# A nanobody against a Spo0A C-terminal domain protein

The target, a sporulation initiation factor Spo0A C-terminal domain-containing protein from Erysipelotrichales: MYYSCRRNNFMNENANINEDISALLDTLEIPHHTGYSYLHTALLIAHDQPRLLAACMENFYAAIAEQYKTSIYHVEEELKHTLTAMFLAGNFKKQQLILHTLHYKQPSLRDFVKMSLNYIQIKSRE

The starting nanobody: QVKLQQSGGGLVQPGGSLRLSCAASESIFRPIGRGWYRQAPGNQRELVATITSDGYLYYADSVKGRFTISRDNAKNTVYLQMNNLEPGDTAVYYCNLLLETWSGERVRYWGQGTQVTVSS

The site combines a helical surface of the target, including His81, Phe87, Leu88 and Phe92, with its loop from His103 to Gln106. Nanobody residues are numbered sequentially, without an antibody scheme. All structures and binding effects here are computed predictions, not measurements. Each mutant is built on, and compared with, the best design so far, called the working design.

## Around the target's loop and His81

The first mutant has tyrosine in place of Ser53 in CDR2 and proline in place of Glu100 in CDR3. Ser53 grazes target Tyr104, while Glu100 rests on target His103 and hydrogen-bonds to the target's Tyr104 backbone. Predicted binding is stronger, and both edits are kept. Tyr53 now packs against target Tyr104, and Pro100 retains the His103 contact without the hydrogen bond. Added aromatic surface or a stiffer CDR3 could be responsible.

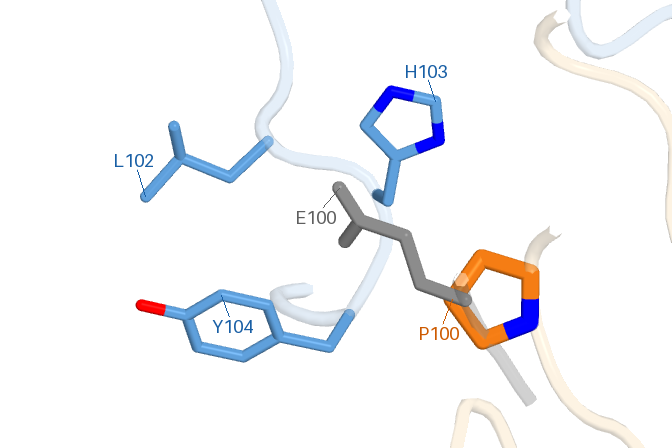
Proline in place of Glu100 near target His103 and Tyr104, with the old side chain gray, the new one orange and target residues blue. These views use one predicted model apiece and draw its polar contacts as dashes; some don't hold up in repeat predictions, and the text doesn't count them.

Next come lysines in place of Arg30 in CDR1 and Tyr58 in CDR2. Arg30 packs against and hydrogen-bonds to target Tyr104; Tyr58 lies on target His81 and Ala85. Computed binding goes down sharply, and no reliable pose emerges. Lysine may replace a flat ring or guanidinium group poorly, though either edit could be the cause.

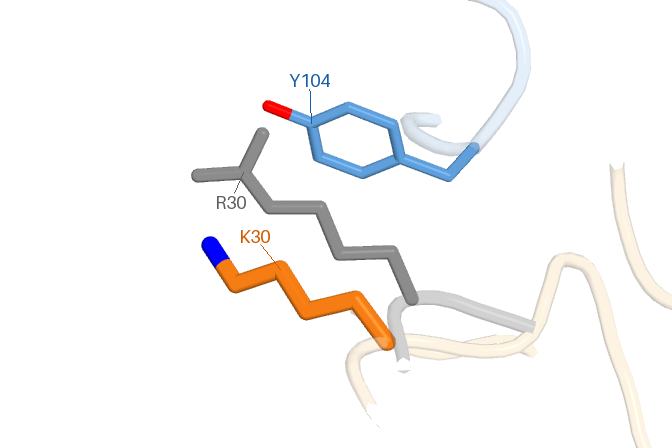
Lysine in place of Arg30 beside target Tyr104, overlaid on the earlier pose.

Another mutant carries valine in place of Tyr53, which lies against target Tyr104, and proline in place of CDR3's Ser103, which brushes target Lys93. It is a poorer predicted binder. Val53 still reaches Tyr104, Pro103 has no lasting contact, and binder Asp61 comes near the similarly charged target Glu78. The smaller side chain at 53 or that repulsion may contribute.

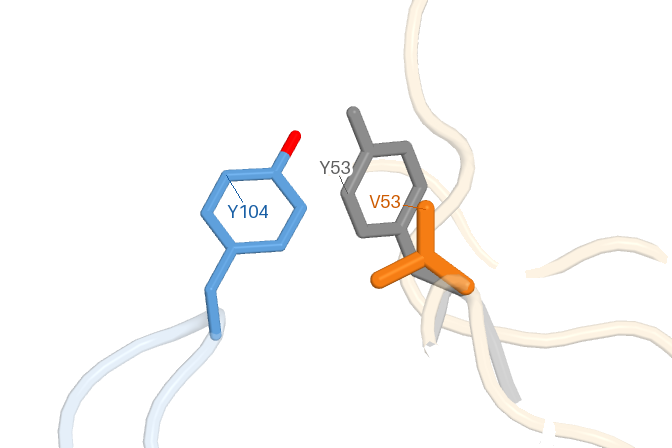
Valine in place of Tyr53 near target Tyr104, with the old binder overlaid on the new pose.

Tyrosine in place of CDR1's Pro31 is paired with asparagine in place of Tyr53. The proline only skims target Tyr104, where Tyr53 packs. Predicted binding is much weaker, with no dependable pose. Losing the ring at 53 or reshaping CDR1 might explain it.

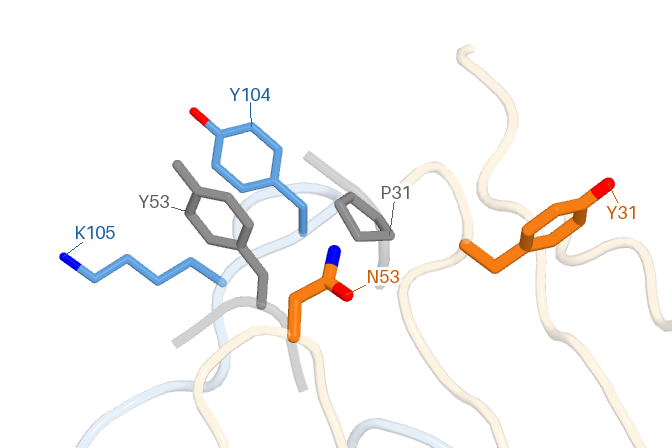
Asparagine in place of Tyr53 and tyrosine in place of Pro31, near target Tyr104 and Lys105.

In CDR3, alanine goes in place of Pro100, which touches target His103, and lysine in place of Arg106, which packs on target Phe92 and hydrogen-bonds to the Phe87 and Leu88 backbone. The pair is predicted to be damaging. Ala100 meets target Phe92 and His103, while Lys106 keeps Phe92 and bonds to the Leu88 and Gly90 backbone. Contacts remain plentiful, so the cost may lie in loop flexibility or hydrogen-bond geometry.

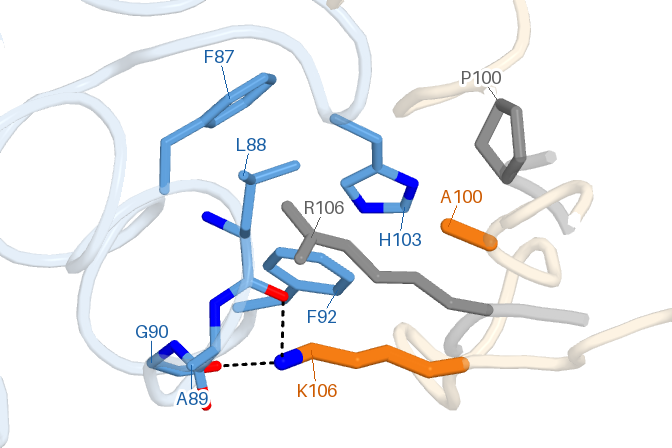
Lysine in place of Arg106 and alanine in place of Pro100, near target Phe87, Leu88, Phe92 and His103.

Now tyrosine stands in place of Arg30, removing the side chain that packs and hydrogen-bonds at target Tyr104. Asparagine stands in place of CDR2's Tyr59, whose backbone bonds to target His81. Computed binding falls steeply. With no trustworthy pose, contacts cannot say which edit matters.

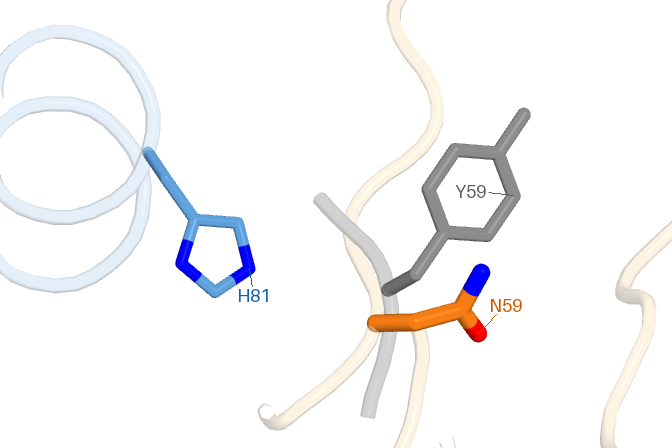
Asparagine in place of Tyr59 beside target His81.

## CDR3 and CDR2 along the helical surface

A single edit puts tyrosine in place of Gly104 in CDR3, where glycine lightly touches target Phe92, Gln96 and His103. This mutant is a better predicted binder and becomes the working design. The binder's new Tyr104 packs against target Gln96, and framework Leu47 gains contact with target Leu88 and Ala89, although binder Tyr56 leaves target Gln106. A large side chain probably fills space that glycine leaves empty, and may also restrain the loop.

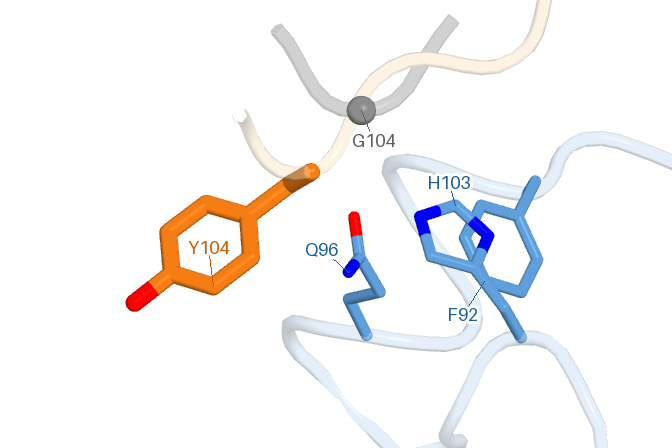
Tyrosine in place of Gly104 near target Phe92, Gln96 and His103.

The following mutant has valine in place of CDR2's Thr52, which packs on target Leu88, and aspartate in place of CDR3's Glu105, which grazes target Lys93 and His103. Predicted binding is much stronger, and both edits carry forward. Neither new residue makes more than glancing contact. Elsewhere, framework Tyr37 gains a hydrogen bond to the target's Leu88 backbone, Tyr53 settles against target Phe87 and Lys105, and Arg30 leaves target Tyr104. The benefit seems indirect, perhaps from reseating the binder, and cannot be assigned to either edit.

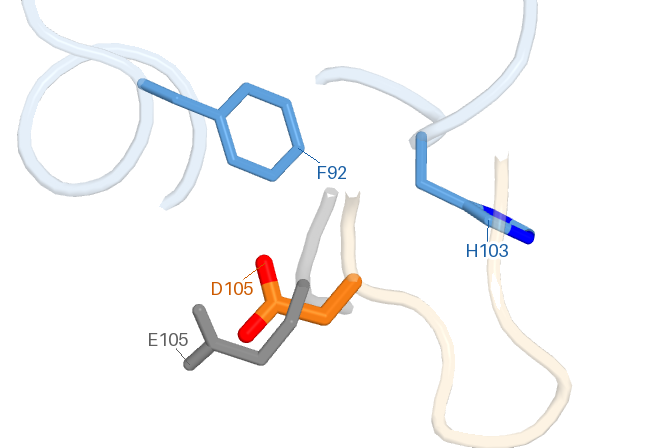
Aspartate in place of Glu105 near target Phe92 and His103, with the old binder overlaid on the new pose.

Proline in place of Tyr59 alters the backbone that hydrogen-bonds to target His81. Computed binding drops a long way. Pro59 hardly reaches His81, Tyr53 loses target Phe87 and its bond to the Gln106 backbone, and a salt bridge between binder Asp54 and target Lys80 disappears. Proline lacks an amide hydrogen and restricts the backbone, so it plausibly breaks the local bond and displaces CDR2.

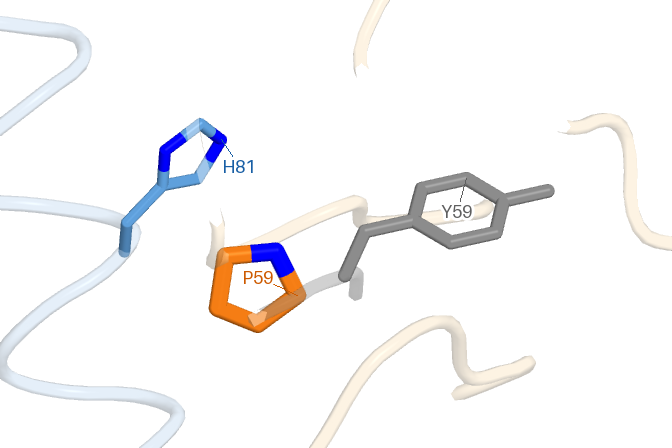
Proline in place of Tyr59 beside target His81.

Methionine in place of Val52, which skims target Thr84 and Leu88, comes with leucine in place of binder Tyr104, whose backbone bonds to target Gln96. Together they are predicted to be tolerated, with about the same binding, and the working design stays. Met52 packs against target Thr84, Phe87 and Leu88, while Tyr53 loses Phe87, possibly an even trade. Leu104 keeps the backbone bond, which evidently needs no ring.

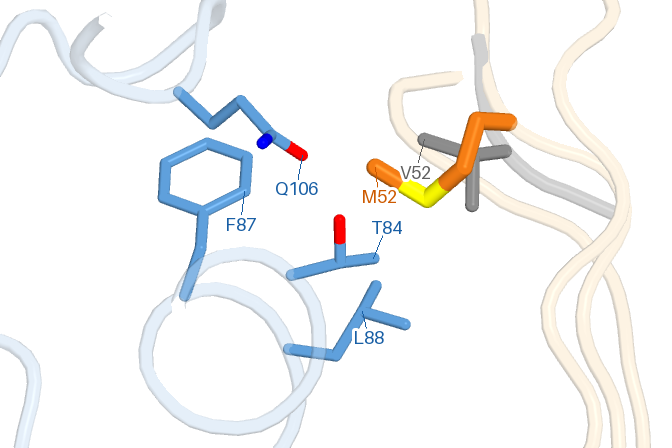
Methionine in place of Val52 near target Thr84, Phe87 and Leu88.

## The CDR2 tyrosines

Arginine in place of Tyr58 removes a ring lying across target His81, Thr84 and Ala85. This mutant is a far poorer predicted binder, with no convincing pose. The patch probably prefers a flat, neutral side chain to a flexible positive one, which also fits the earlier mutant containing Lys58.

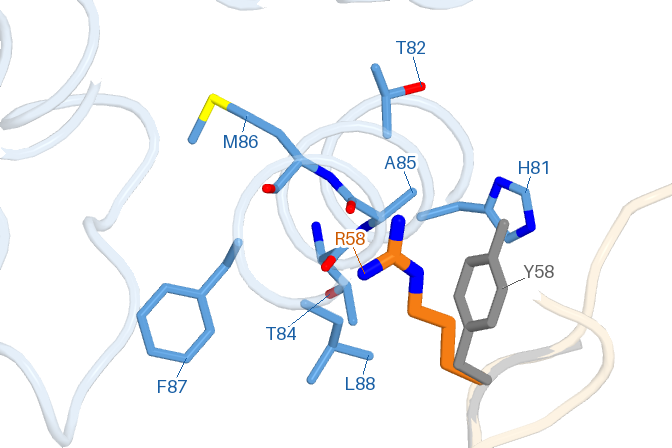
Arginine in place of Tyr58 near target His81, Thr84 and Ala85, overlaid on the earlier pose.

Lysine in place of Tyr53 changes a residue that packs against target Phe87 and Lys105 and hydrogen-bonds to the Gln106 backbone. Predicted binding is weaker. Lys53 merely brushes target Tyr104, and the salt bridge from binder Asp54 to target Lys80 goes. Lysine likely cannot reproduce the ring's packing, and nearby target Lys105 may repel it.

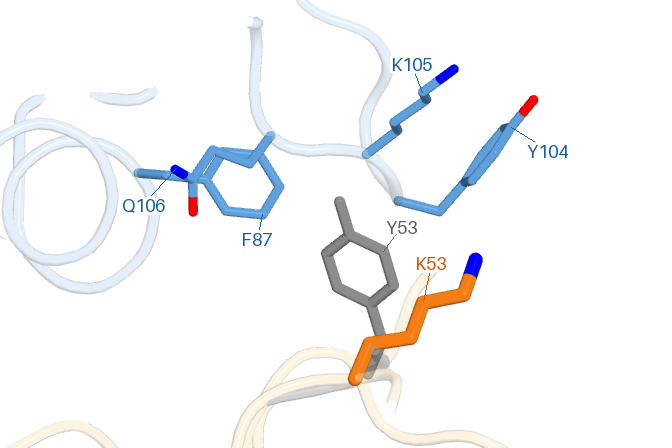
Lysine in place of Tyr53 near target Phe87, Tyr104, Lys105 and Gln106.

Leucine in place of Tyr53 tests the same contacts, alongside phenylalanine in place of binder Tyr104, backbone-bonded to target Gln96. Computed binding goes down. Leu53 only grazes target Tyr104, and Phe104 sits loosely by target Gln96 and His103 without the bond. Hydrophobicity alone may be insufficient at 53, but the second edit could share the cost.

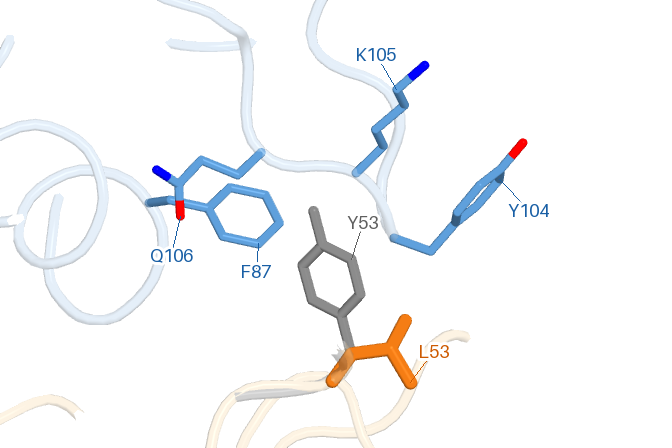
Leucine in place of Tyr53 near target Phe87, Tyr104, Lys105 and Gln106.

## Around target Phe87 and Leu88

One mutant combines aspartate in place of CDR2's Tyr56, which packs on target Lys80 and Thr84, with phenylalanine in place of Arg106, which bonds to the target's Phe87 backbone and lies against Phe92 and His103. The combination is predicted to be highly damaging, and its pose is uncertain. Aspartate offers little packing surface and phenylalanine's ring cannot donate that hydrogen bond; either could matter.

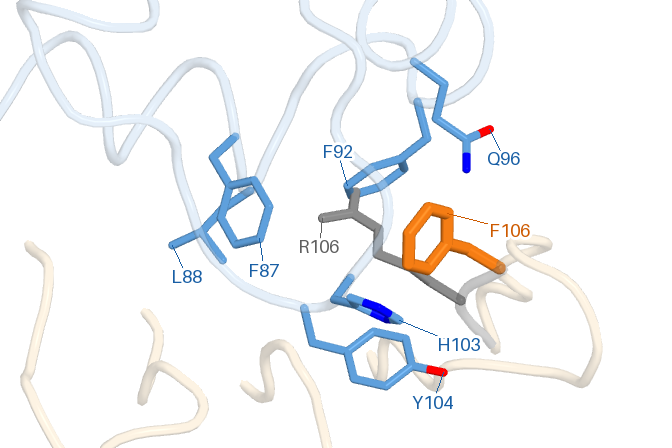
Phenylalanine in place of Arg106 near target Phe87, Phe92 and His103.

Within CDR3, phenylalanine goes in place of Asp105, which skims target Phe92 and His103, and isoleucine in place of Arg108, which bonds to the target's Leu88 backbone. Predicted binding is far weaker, and the binder finds no reliable placement. Isoleucine's side chain cannot make that bond, and phenylalanine might disturb the loop.

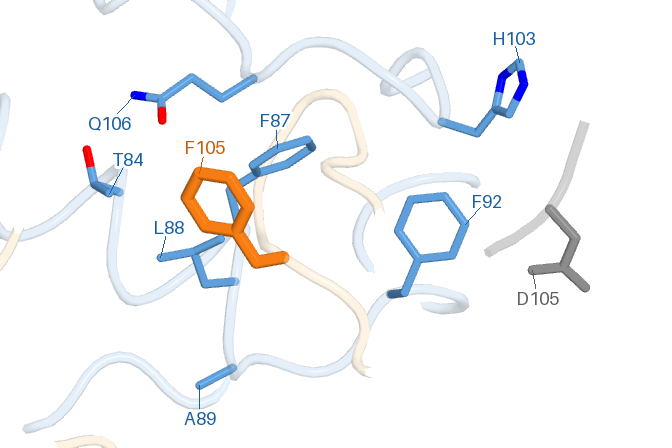
Phenylalanine in place of Asp105 near target Phe92 and His103, overlaid on the earlier pose.

Glutamates go in place of CDR1's Gly33, which has no stable target contact, and CDR3's Leu98, which grazes target Leu88. Computed binding goes down greatly, leaving no credible pose. Burying charge near a hydrophobic side chain is a possible cause, as is crowding where glycine sat.

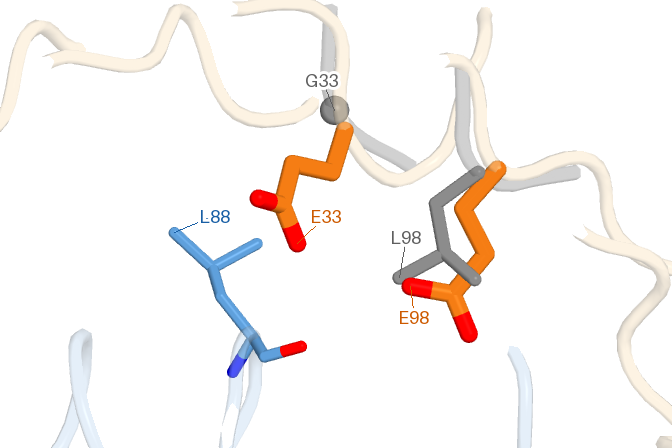
Glutamates in place of Leu98 and Gly33 near target Leu88, overlaid on the earlier pose.

## The whole interface

The best design carries Val52, Tyr53, Pro100, Tyr104 and Asp105. It is a much better predicted binder than the start, with a confidently modelled interface.

Its sequence: QVKLQQSGGGLVQPGGSLRLSCAASESIFRPIGRGWYRQAPGNQRELVATIVYDGYLYYADSVKGRFTISRDNAKNTVYLQMNNLEPGDTAVYYCNLLLPTWSYDRVRYWGQGTQVTVSS

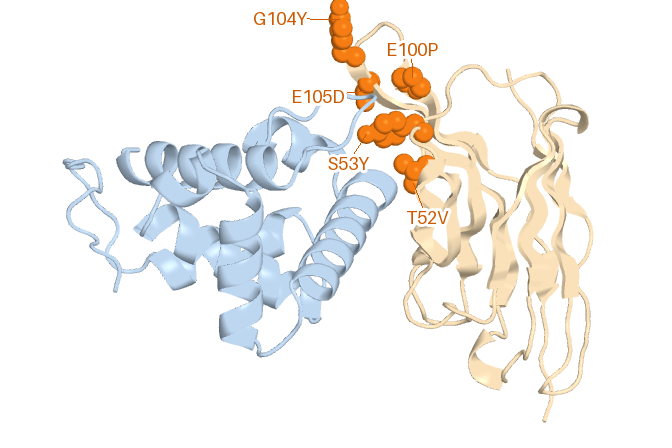
The final complex, with the target pale blue, the binder pale orange and side chains that differ from the start as orange spheres.

The predictions favor hydrophobic cover around target Phe87, Leu88 and Ala89, supplied by binder Ile32, Leu47, Thr50 and Tyr53, with Tyr37, Arg106 and Arg108 hydrogen-bonding to the target backbone there. Single edits give the clearest support to tyrosine at binder 53, tyrosine at 58 over target His81, Thr84 and Ala85, a backbone at 59 able to bond to His81, and a large residue at 104 beside target Gln96. Binder Asp54 and Tyr56 at target Lys80, and Pro100 at target His103, complete the modelled fit. Val52 and Asp105 are supported only as a pair.

The predictions disfavor positive side chains at binder 53 and 58, and proline at 59. Paired edits also suggest caution about replacing Arg106 or Arg108, or placing acidic residues at 33, 56 and 98.